The target was a cupin domain-containing protein from Solirubrobacterales: MHQPLSRSVVGPHDGEIITDRPGRTVRILVSGDEAITMTWSRFVEGEHGPDLHVHHEHTDAFYVVRGTMTYIFGTDDARRELTAGAGTVLVAPPDVPHSFWNAGPDEVVFLNIHTPDTNFAHYLRTRRDQIDWDGFDQFPPPPTGNRPGSDAIVVAPGAGEPGPDPATLVRYVGEDLVVTEEPDRLTISIPSSPGPDVVYLLNA

The starting binder was an antibody Fv: VH: QVQLQQSGAELMKPGASVKISCKATGYRFTLAAIAWVKQRPGHGLEWIGEIKPRTGKTNYNEKFKGKATFTADTSSNTAYMQLSSLTSEDSAVYYCARGFGNIPRFKYWGQGTTLTVSS VL: DIQMTQTTSSLSASLGDRVTISCRASQDISLYLNWYQQKPDGTVKLLIYYASVLHSGVPSRFSGSGSGTDYSLTISNLEQEDIATYFCQQDLEPPVTFGGGTKLEIK

Co-folded model of the target and the binder:
Amino acid sequence: MHQPLSRSVVGPHDGEIITDRPGRTVRILVSGDEAITMTWSRFVEGEHGPDLHVHHEHTDAFYVVRGTMTYIFGTDDARRELTAGAGTVLVAPPDVPHSFWNAGPDEVVFLNIHTPDTNFAHYLRTRRDQIDWDGFDQFPPPPTGNRPGSDAIVVAPGAGEPGPDPATLVRYVGEDLVVTEEPDRLTISIPSSPGPDVVYLLNA
Amino acid sequence: QVQLQQSGAELMKPGASVKISCKATGYRFTLAAIAWVKQRPGHGLEWIGEIKPRTGKTNYNEKFKGKATFTADTSSNTAYMQLSSLTSEDSAVYYCARGFGNIPRFKYWGQGTTLTVSS
Amino acid sequence: DIQMTQTTSSLSASLGDRVTISCRASQDISLYLNWYQQKPDGTVKLLIYYASVLHSGVPSRFSGSGSGTDYSLTISNLEQEDIATYFCQQDLEPPVTFGGGTKLEIK
């Protein structure tokens, strides 16, 4: 007997705890799917992600739920520094350098989406459990910057195309990721994977 | 375990067409592009092009436009390459290969299919 | 199109030797270079990608180096199973292109 997977519906209190300290929370919301890993994170002022890095296989995407995050994309002439407030969608394709941190003063909450999965959940679990493992798709950037023809995509809050319903906004469309938004939810679809969408409840 | 299993060797006459298959197992077929590579003795490896199985979108090396046609069948997880108007120059081993997603960096390779075109 | 050149087409070495295989691109390829091993039976495997990153499951005696237009694959402590032809390949821009190959034999 085969049954389709249930639609994944997740909110800000769901998921597997990786880090939970006063300045930083990281939870895995979606794992065990070769098409996607998704996390929920809270950073206070001064907290940061990895130093400037690239991924060779996966797309690294972000949605800022509340607060403001500072991002660097690219190096040298392609370098962009920007601040991303609540409702911003950011996408770093493979071989596009990026880093991010909370310059403050308020905490930031953001979603991080990887597609395809490249062992991110395993990476996070081994770091939590102090197990030495280094197989995650994360590397120093090339000295020459972005892969030619690749750049970060930044979608300002409220930007996008109208969806099939009046309340739906199509925030990002790529070959490997589609992000749509309604007032109370964010829907993440992986076009290359015919599985159920992931729904994040924005106002839960 | 990721595996790309190609169809068997082919013996063809000039002017004919042939279709070589590449069946993918051990991963979700639509997550990565499938590339095709030609190897003739003494000529090394030549990239023919690629197909993105989800959309059917293709990108051909200009040298092989009109010679090769790619398709993909997501119901059987199989990519196909058709070679038309065969000549002795088409005698080669042909490989399919899977990229790093859509990056043409080839993580997995099929076993190869030998094509012999002789009069 | 970016031309990839491996000027050494054939190379003989003894078991335990350190062997270096060279690859040159016709223009700067910014570390977008991969190395493949083709065994005598035709089996092809990825060894190195992004010039120097060892692919999962590849023995640590393989290493890659280089930048710009000049790249190298090094095999330390050569073993019998390393009899193969080695190809470099650029993935900076289509059409992706391969070097002509370097056939390694154990004497």

The site was mostly loops, with acidic residues such as D33, E57, D95, E175 and D176 set among prolines, H56, F139 and R147. I'll prefix heavy-chain residues with H: and light-chain residues with L:, leave target residues bare, and number each chain sequentially. Every structure and outcome here was computed, and none was measured.

When L:Y50S was applied, binding was predicted to weaken. In CDR-L2, the tyrosine had rested against H56 and P142. Serine hydrogen-bonded to H56 but no longer reached P142, so the ring's breadth seemed worth more than the new bond.

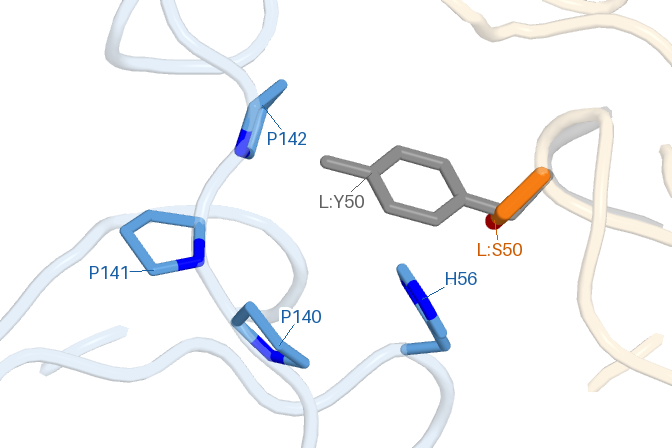
L:Y50S beside H56 and P142, with the old side chain gray, the new one orange and target residues blue. Throughout, dashed lines are the polar contacts of just the one model drawn; some don't hold up in repeat predictions, and the text doesn't count them.

Introduced into the starting design, H:G101K + H:I103T + L:Y32G produced a predicted gain in binding. In CDR-H3, glycine had only grazed E57, whereas lysine hydrogen-bonded to T115 and S192 and lay against P116 and D176. The smaller H:T103 and, in CDR-L1, L:G32 gave up packing around R147. The lysine's reach was an attractive explanation, though it wasn't tested alone. This variant became the running best.

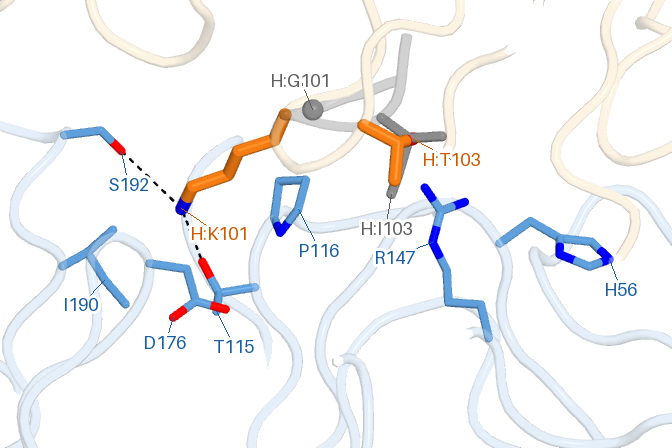
H:G101K and H:I103T with T115, P116, R147, D176 and S192.

The computed verdict on H:R28E + L:Y49H + L:Y50I was greatly reduced binding, and the model couldn't place the antibody reliably. H:R28 in CDR-H1 had formed a salt bridge with D33, which glutamate would be expected to repel. Both tyrosines had packed against H56, so several supports changed at once.

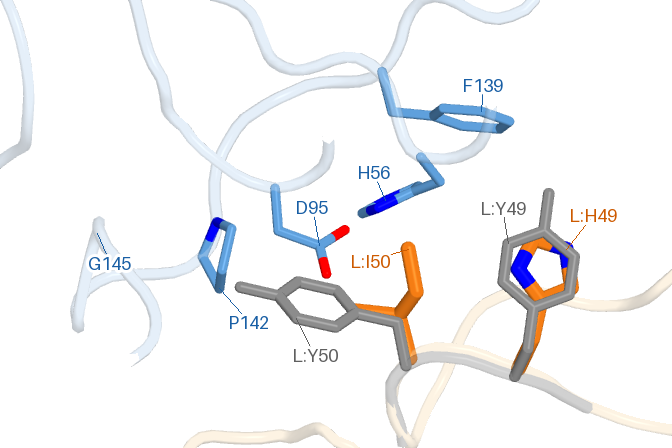
L:Y50I and L:Y49H, laid onto the earlier design's pose, near H56, D95, F139 and P142.

My read on the prediction for H:T103I + L:L31D + L:V53I was probably a large loss in affinity. No dependable complex emerged. H:T103 had only brushed the target, while L:L31 in CDR-L1 had touched P142 and L:V53 in CDR-L2 had touched F139. Aspartate may have been a poor partner for proline, but the cause stayed open.

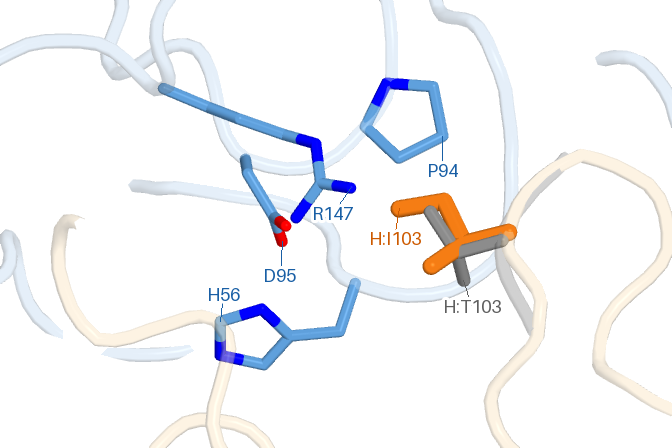
H:T103I among H56, P94, D95 and R147.

H:Y27H + H:R28H + H:K101H rendered the binder, as modelled, less potent than the running best. H:27 in CDR-H1 skimmed E34 either way. H:H28 lost the D33 salt bridge and S193 hydrogen bond, and H:H101 kept its packing but lost the bonds to T115 and S192. Histidine, shorter and mostly neutral, seemed a poor stand-in for long cations.

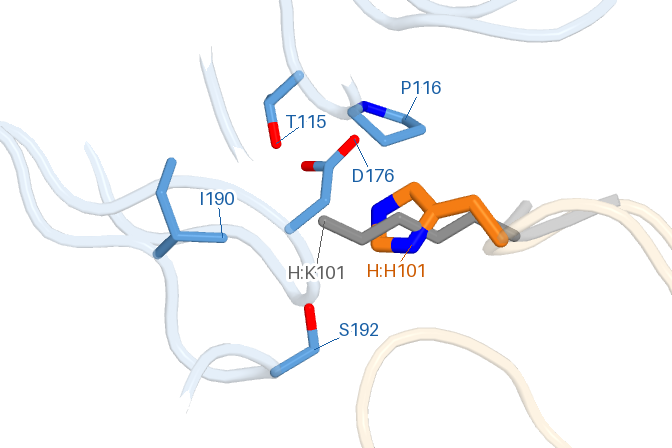
H:K101H with T115, P116, D176 and S192.

Against the running best, the H:R28V + H:F100L + H:R105L variant lost heavily on predicted affinity, and its placement was uncertain. The arginines had paired with D33 and, from CDR-H3, with D95, which aliphatic side chains could not do. The ring of H:F100, which had covered H56 and E57, went too.

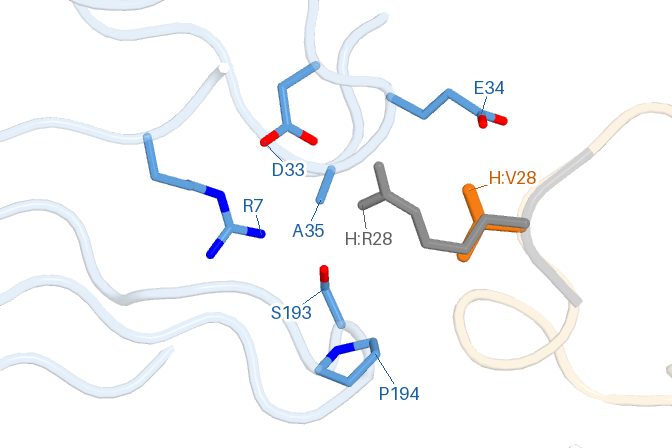
H:R28V, laid onto the earlier design's pose, near D33, E34 and S193.

When H:T30R + H:L31N + H:R54L was applied, binding was predicted to weaken sharply, leaving no trustworthy structure. H:T30 in CDR-H1 and H:R54 in CDR-H2 had hydrogen-bonded to the backbone of S192 and P191, respectively, and H:L31 had packed on E34 and A35. I couldn't separate their contributions.

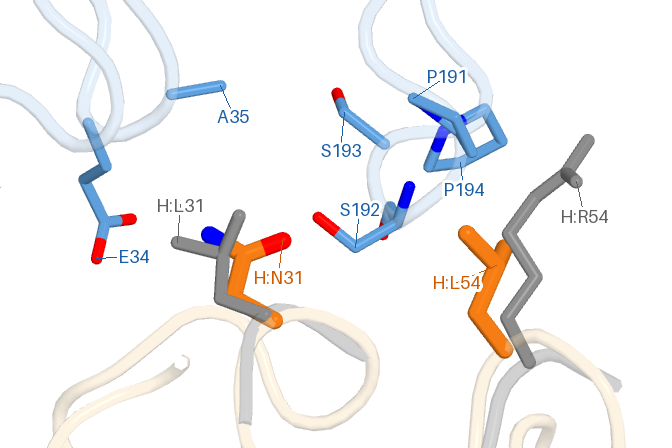
H:R54L and H:L31N, laid onto the earlier design's pose, near E34, A35, P191 and S192.

Introduced into the running best, H:N102R produced a computed gain in binding. Arginine kept this CDR-H3 position's hydrogen bond to T59 and packing on P94, and added a salt bridge with D176. That pairing apparently outweighed the loss of a salt bridge between H:K57 and E175. The substitution was carried forward.

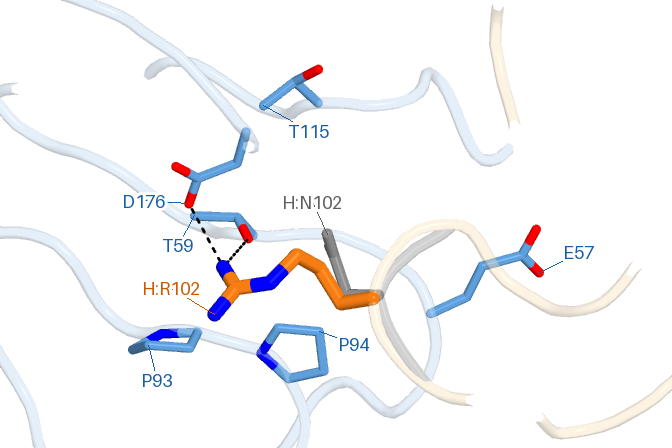
H:N102R with T59, P94 and D176.

The predicted verdict on H:K52R + H:R102F + L:V53I was much weaker binding. H:R52 in CDR-H2 preserved the salt bridge with E175, and L:I53 still met F139. Phenylalanine, however, gave up T59, P94 and D176 to lean on E175, making H:102 my main suspect.

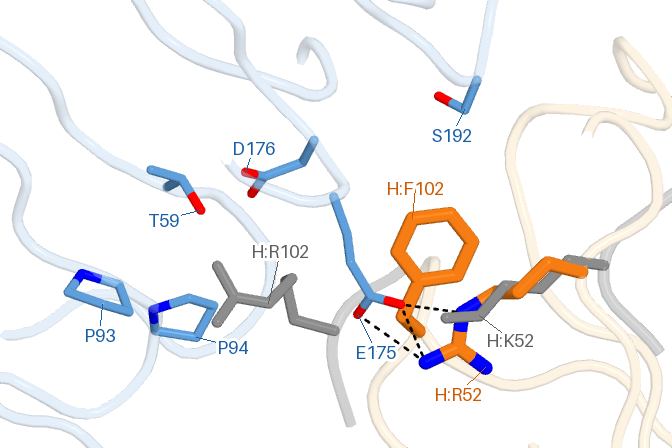
H:R102F and H:K52R with T59, P94, E175 and D176.

I read the model's answer on H:K101M + H:K107Y + L:Y49L as probably a steep drop in affinity, with no settled binding mode. Methionine lacked the amine that had bonded to T115 and S192, and tyrosine couldn't replace the salt bridge from H:K107 in CDR-H3 to E57. The framework ring at L:49, against H56, was also removed.

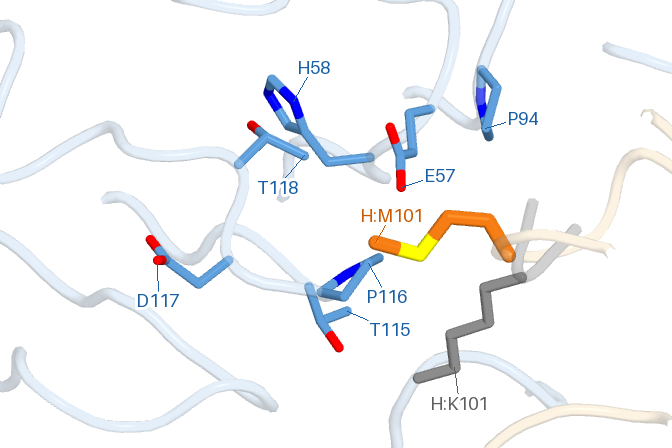
H:K101M, laid onto the earlier design's pose, near E57, T115 and P116.

H:R28D left the binder less potent in the prediction. The backbone hydrogen bond to E34 survived, but the D33 salt bridge and S193 hydrogen bond disappeared. Because this substitution came alone, it gave direct evidence that the acidic patch preferred arginine to another acid.

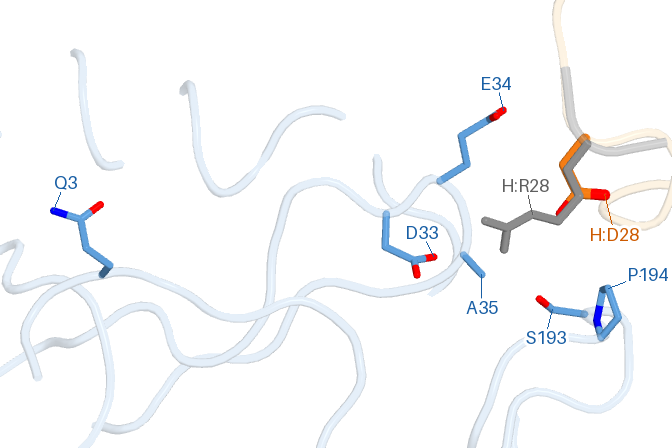
H:R28D with D33, E34 and S193.

Against the running best, the H:R102N + H:T103I + L:L92F variant lost by a wide margin on computed affinity, and couldn't be positioned with confidence. It removed the charge facing D176, enlarged H:103, and put a ring in CDR-L3 where leucine had fitted against R147 and P148. Both heavy-chain residues had been tolerated in the starting design, so context probably mattered.

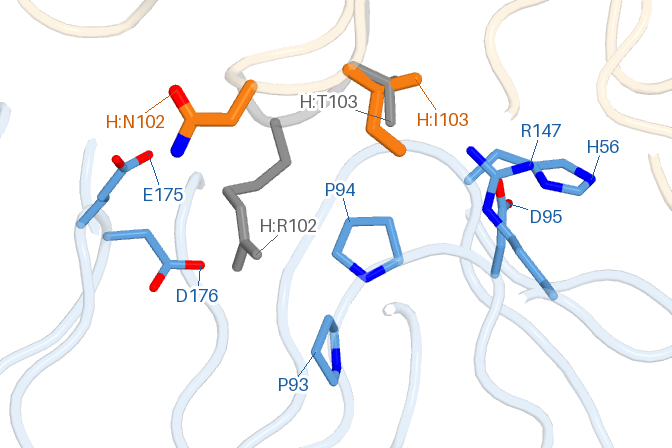
H:R102N and H:T103I with P94, D95, R147 and D176.

When H:A33P + H:R54Y + H:T55S was applied, binding was predicted to strengthen. In CDR-H2, tyrosine gave up arginine's hydrogen bond to the P191 backbone and packed on P191 and S192; aromatic rings often suit proline. H:33 in CDR-H1 and H:55 in CDR-H2 made no lasting contact before or after, though they might have shaped their loops. All three joined the running best.

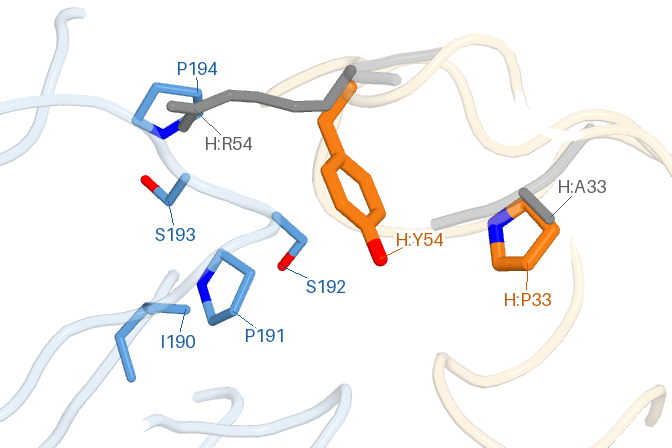
H:R54Y and H:A33P with P191, S192 and P194.

Introduced into that design, H:L31F produced a modelled loss in binding. Leucine had nestled against E34 and A35, while phenylalanine met P116 instead. The ring may have been too large for leucine's spot, and extra H:R28 contacts with E34 and S193 didn't compensate.

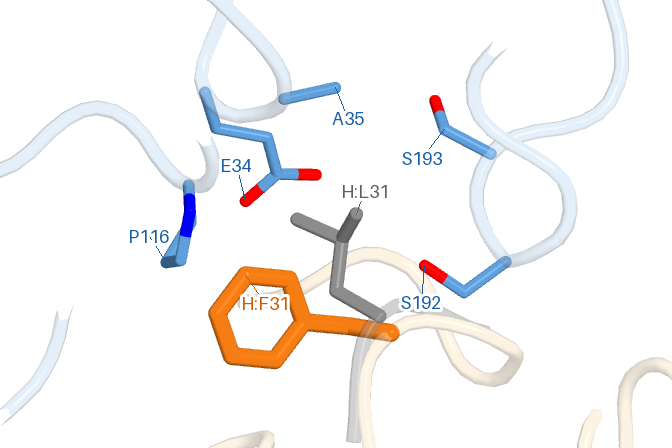
H:L31F with E34, A35 and P116.

The computed verdict on H:L31S + H:K107R + L:Y50H was sharply reduced binding. H:R107 kept the E57 salt bridge, but H:S31 left E34 and A35, and L:H50 held H56 without D95 or P142. H:R28 also switched from D33 to E34. Lost packing on both chains was the likeliest explanation.

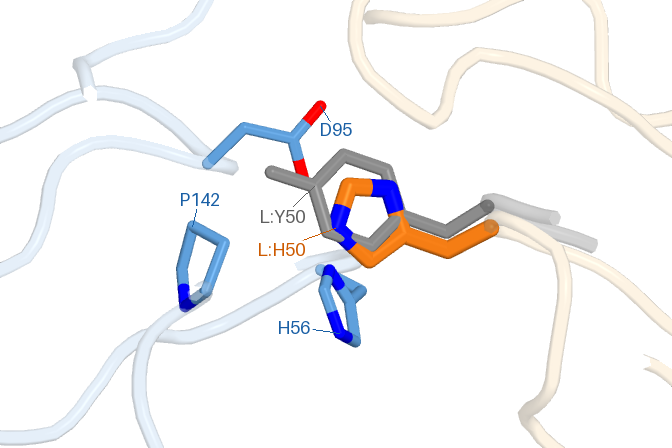
L:Y50H with H56, D95 and P142.

My read on the prediction for H:L31F + H:Y54S + H:T103L was probably a major loss in affinity. H:F31 touched E34 and P116 but not A35, H:S54 let go of P191, and H:L103 pressed against R147. The drop exceeded that of H:L31F alone, implicating at least one of its companions.

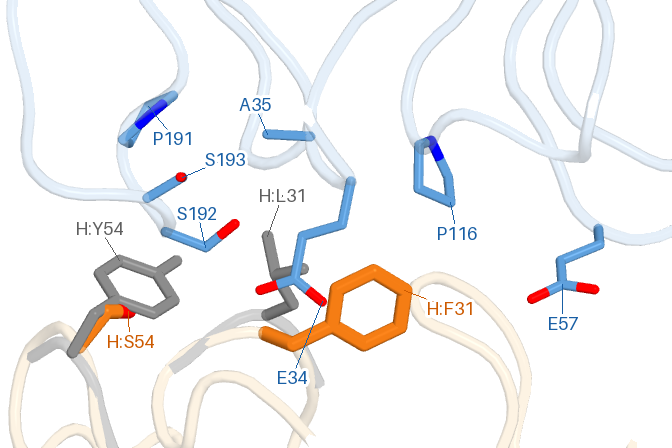
H:L31F and H:Y54S with E34, A35, P116, P191 and S192.

H:Y27F + L:Y49F + L:L92G made the binder less potent than the running best, according to the model. The phenylalanines behaved like the tyrosines, grazing E34 and packing on H56, respectively. Glycine lost leucine's hold on R147 and P148, which plausibly explained the decline.

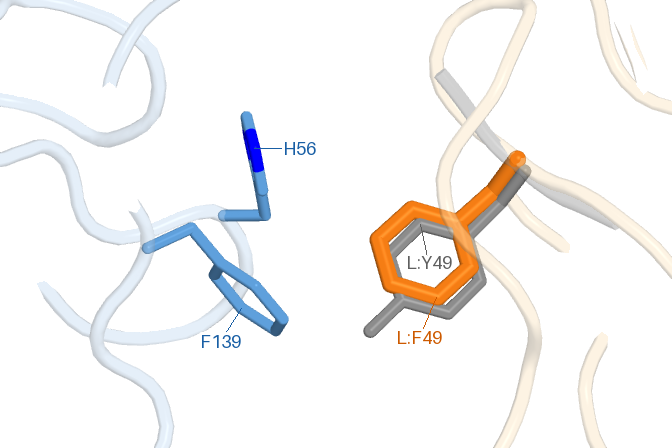
L:Y49F with H56 and F139.

The best design overall combined H:A33P + H:R54Y + H:T55S + H:G101K + H:N102R + H:I103T + L:Y32G. It was predicted to bind far better than the start, with a confidently modelled interface.

Its sequence was: VH: QVQLQQSGAELMKPGASVKISCKATGYRFTLAPIAWVKQRPGHGLEWIGEIKPYSGKTNYNEKFKGKATFTADTSSNTAYMQLSSLTSEDSAVYYCARGFKRTPRFKYWGQGTTLTVSS VL: DIQMTQTTSSLSASLGDRVTISCRASQDISLGLNWYQQKPDGTVKLLIYYASVLHSGVPSRFSGSGSGTDYSLTISNLEQEDIATYFCQQDLEPPVTFGGGTKLEIK

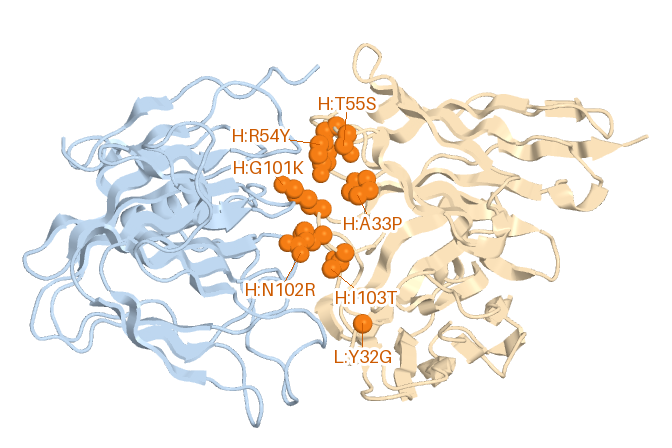
The final complex, with the target pale blue, the binder pale orange and side chains that differ from the start as orange spheres.

So what did this target want? The predictions favored long, positive side chains facing its acids, most clearly arginine at H:28 for D33 and at H:102 for D176. Lysine at H:101 reached T115 and S192, while H:K52, H:R105 and H:K107 paired with E175, D95 and E57. Opposite the target's R147, the charges were reversed, with L:D91 supplying the acid.

Between those charges, the predictions favored well-fitted packing: leucine at H:31 on E34 and A35, and tyrosine at L:50 across H56, D95 and P142. With less direct evidence, they also supported tyrosine at H:54 on P191, leucine at L:92 on R147 and P148, and the rings at H:100 and L:49 around H56.

They argued against an acid at H:28, phenylalanine at H:31, shrinking L:50, and removing the charge at H:101 or H:102. Every variant that enlarged H:T103 also fared badly, though always alongside other substitutions, so that remained a tentative warning.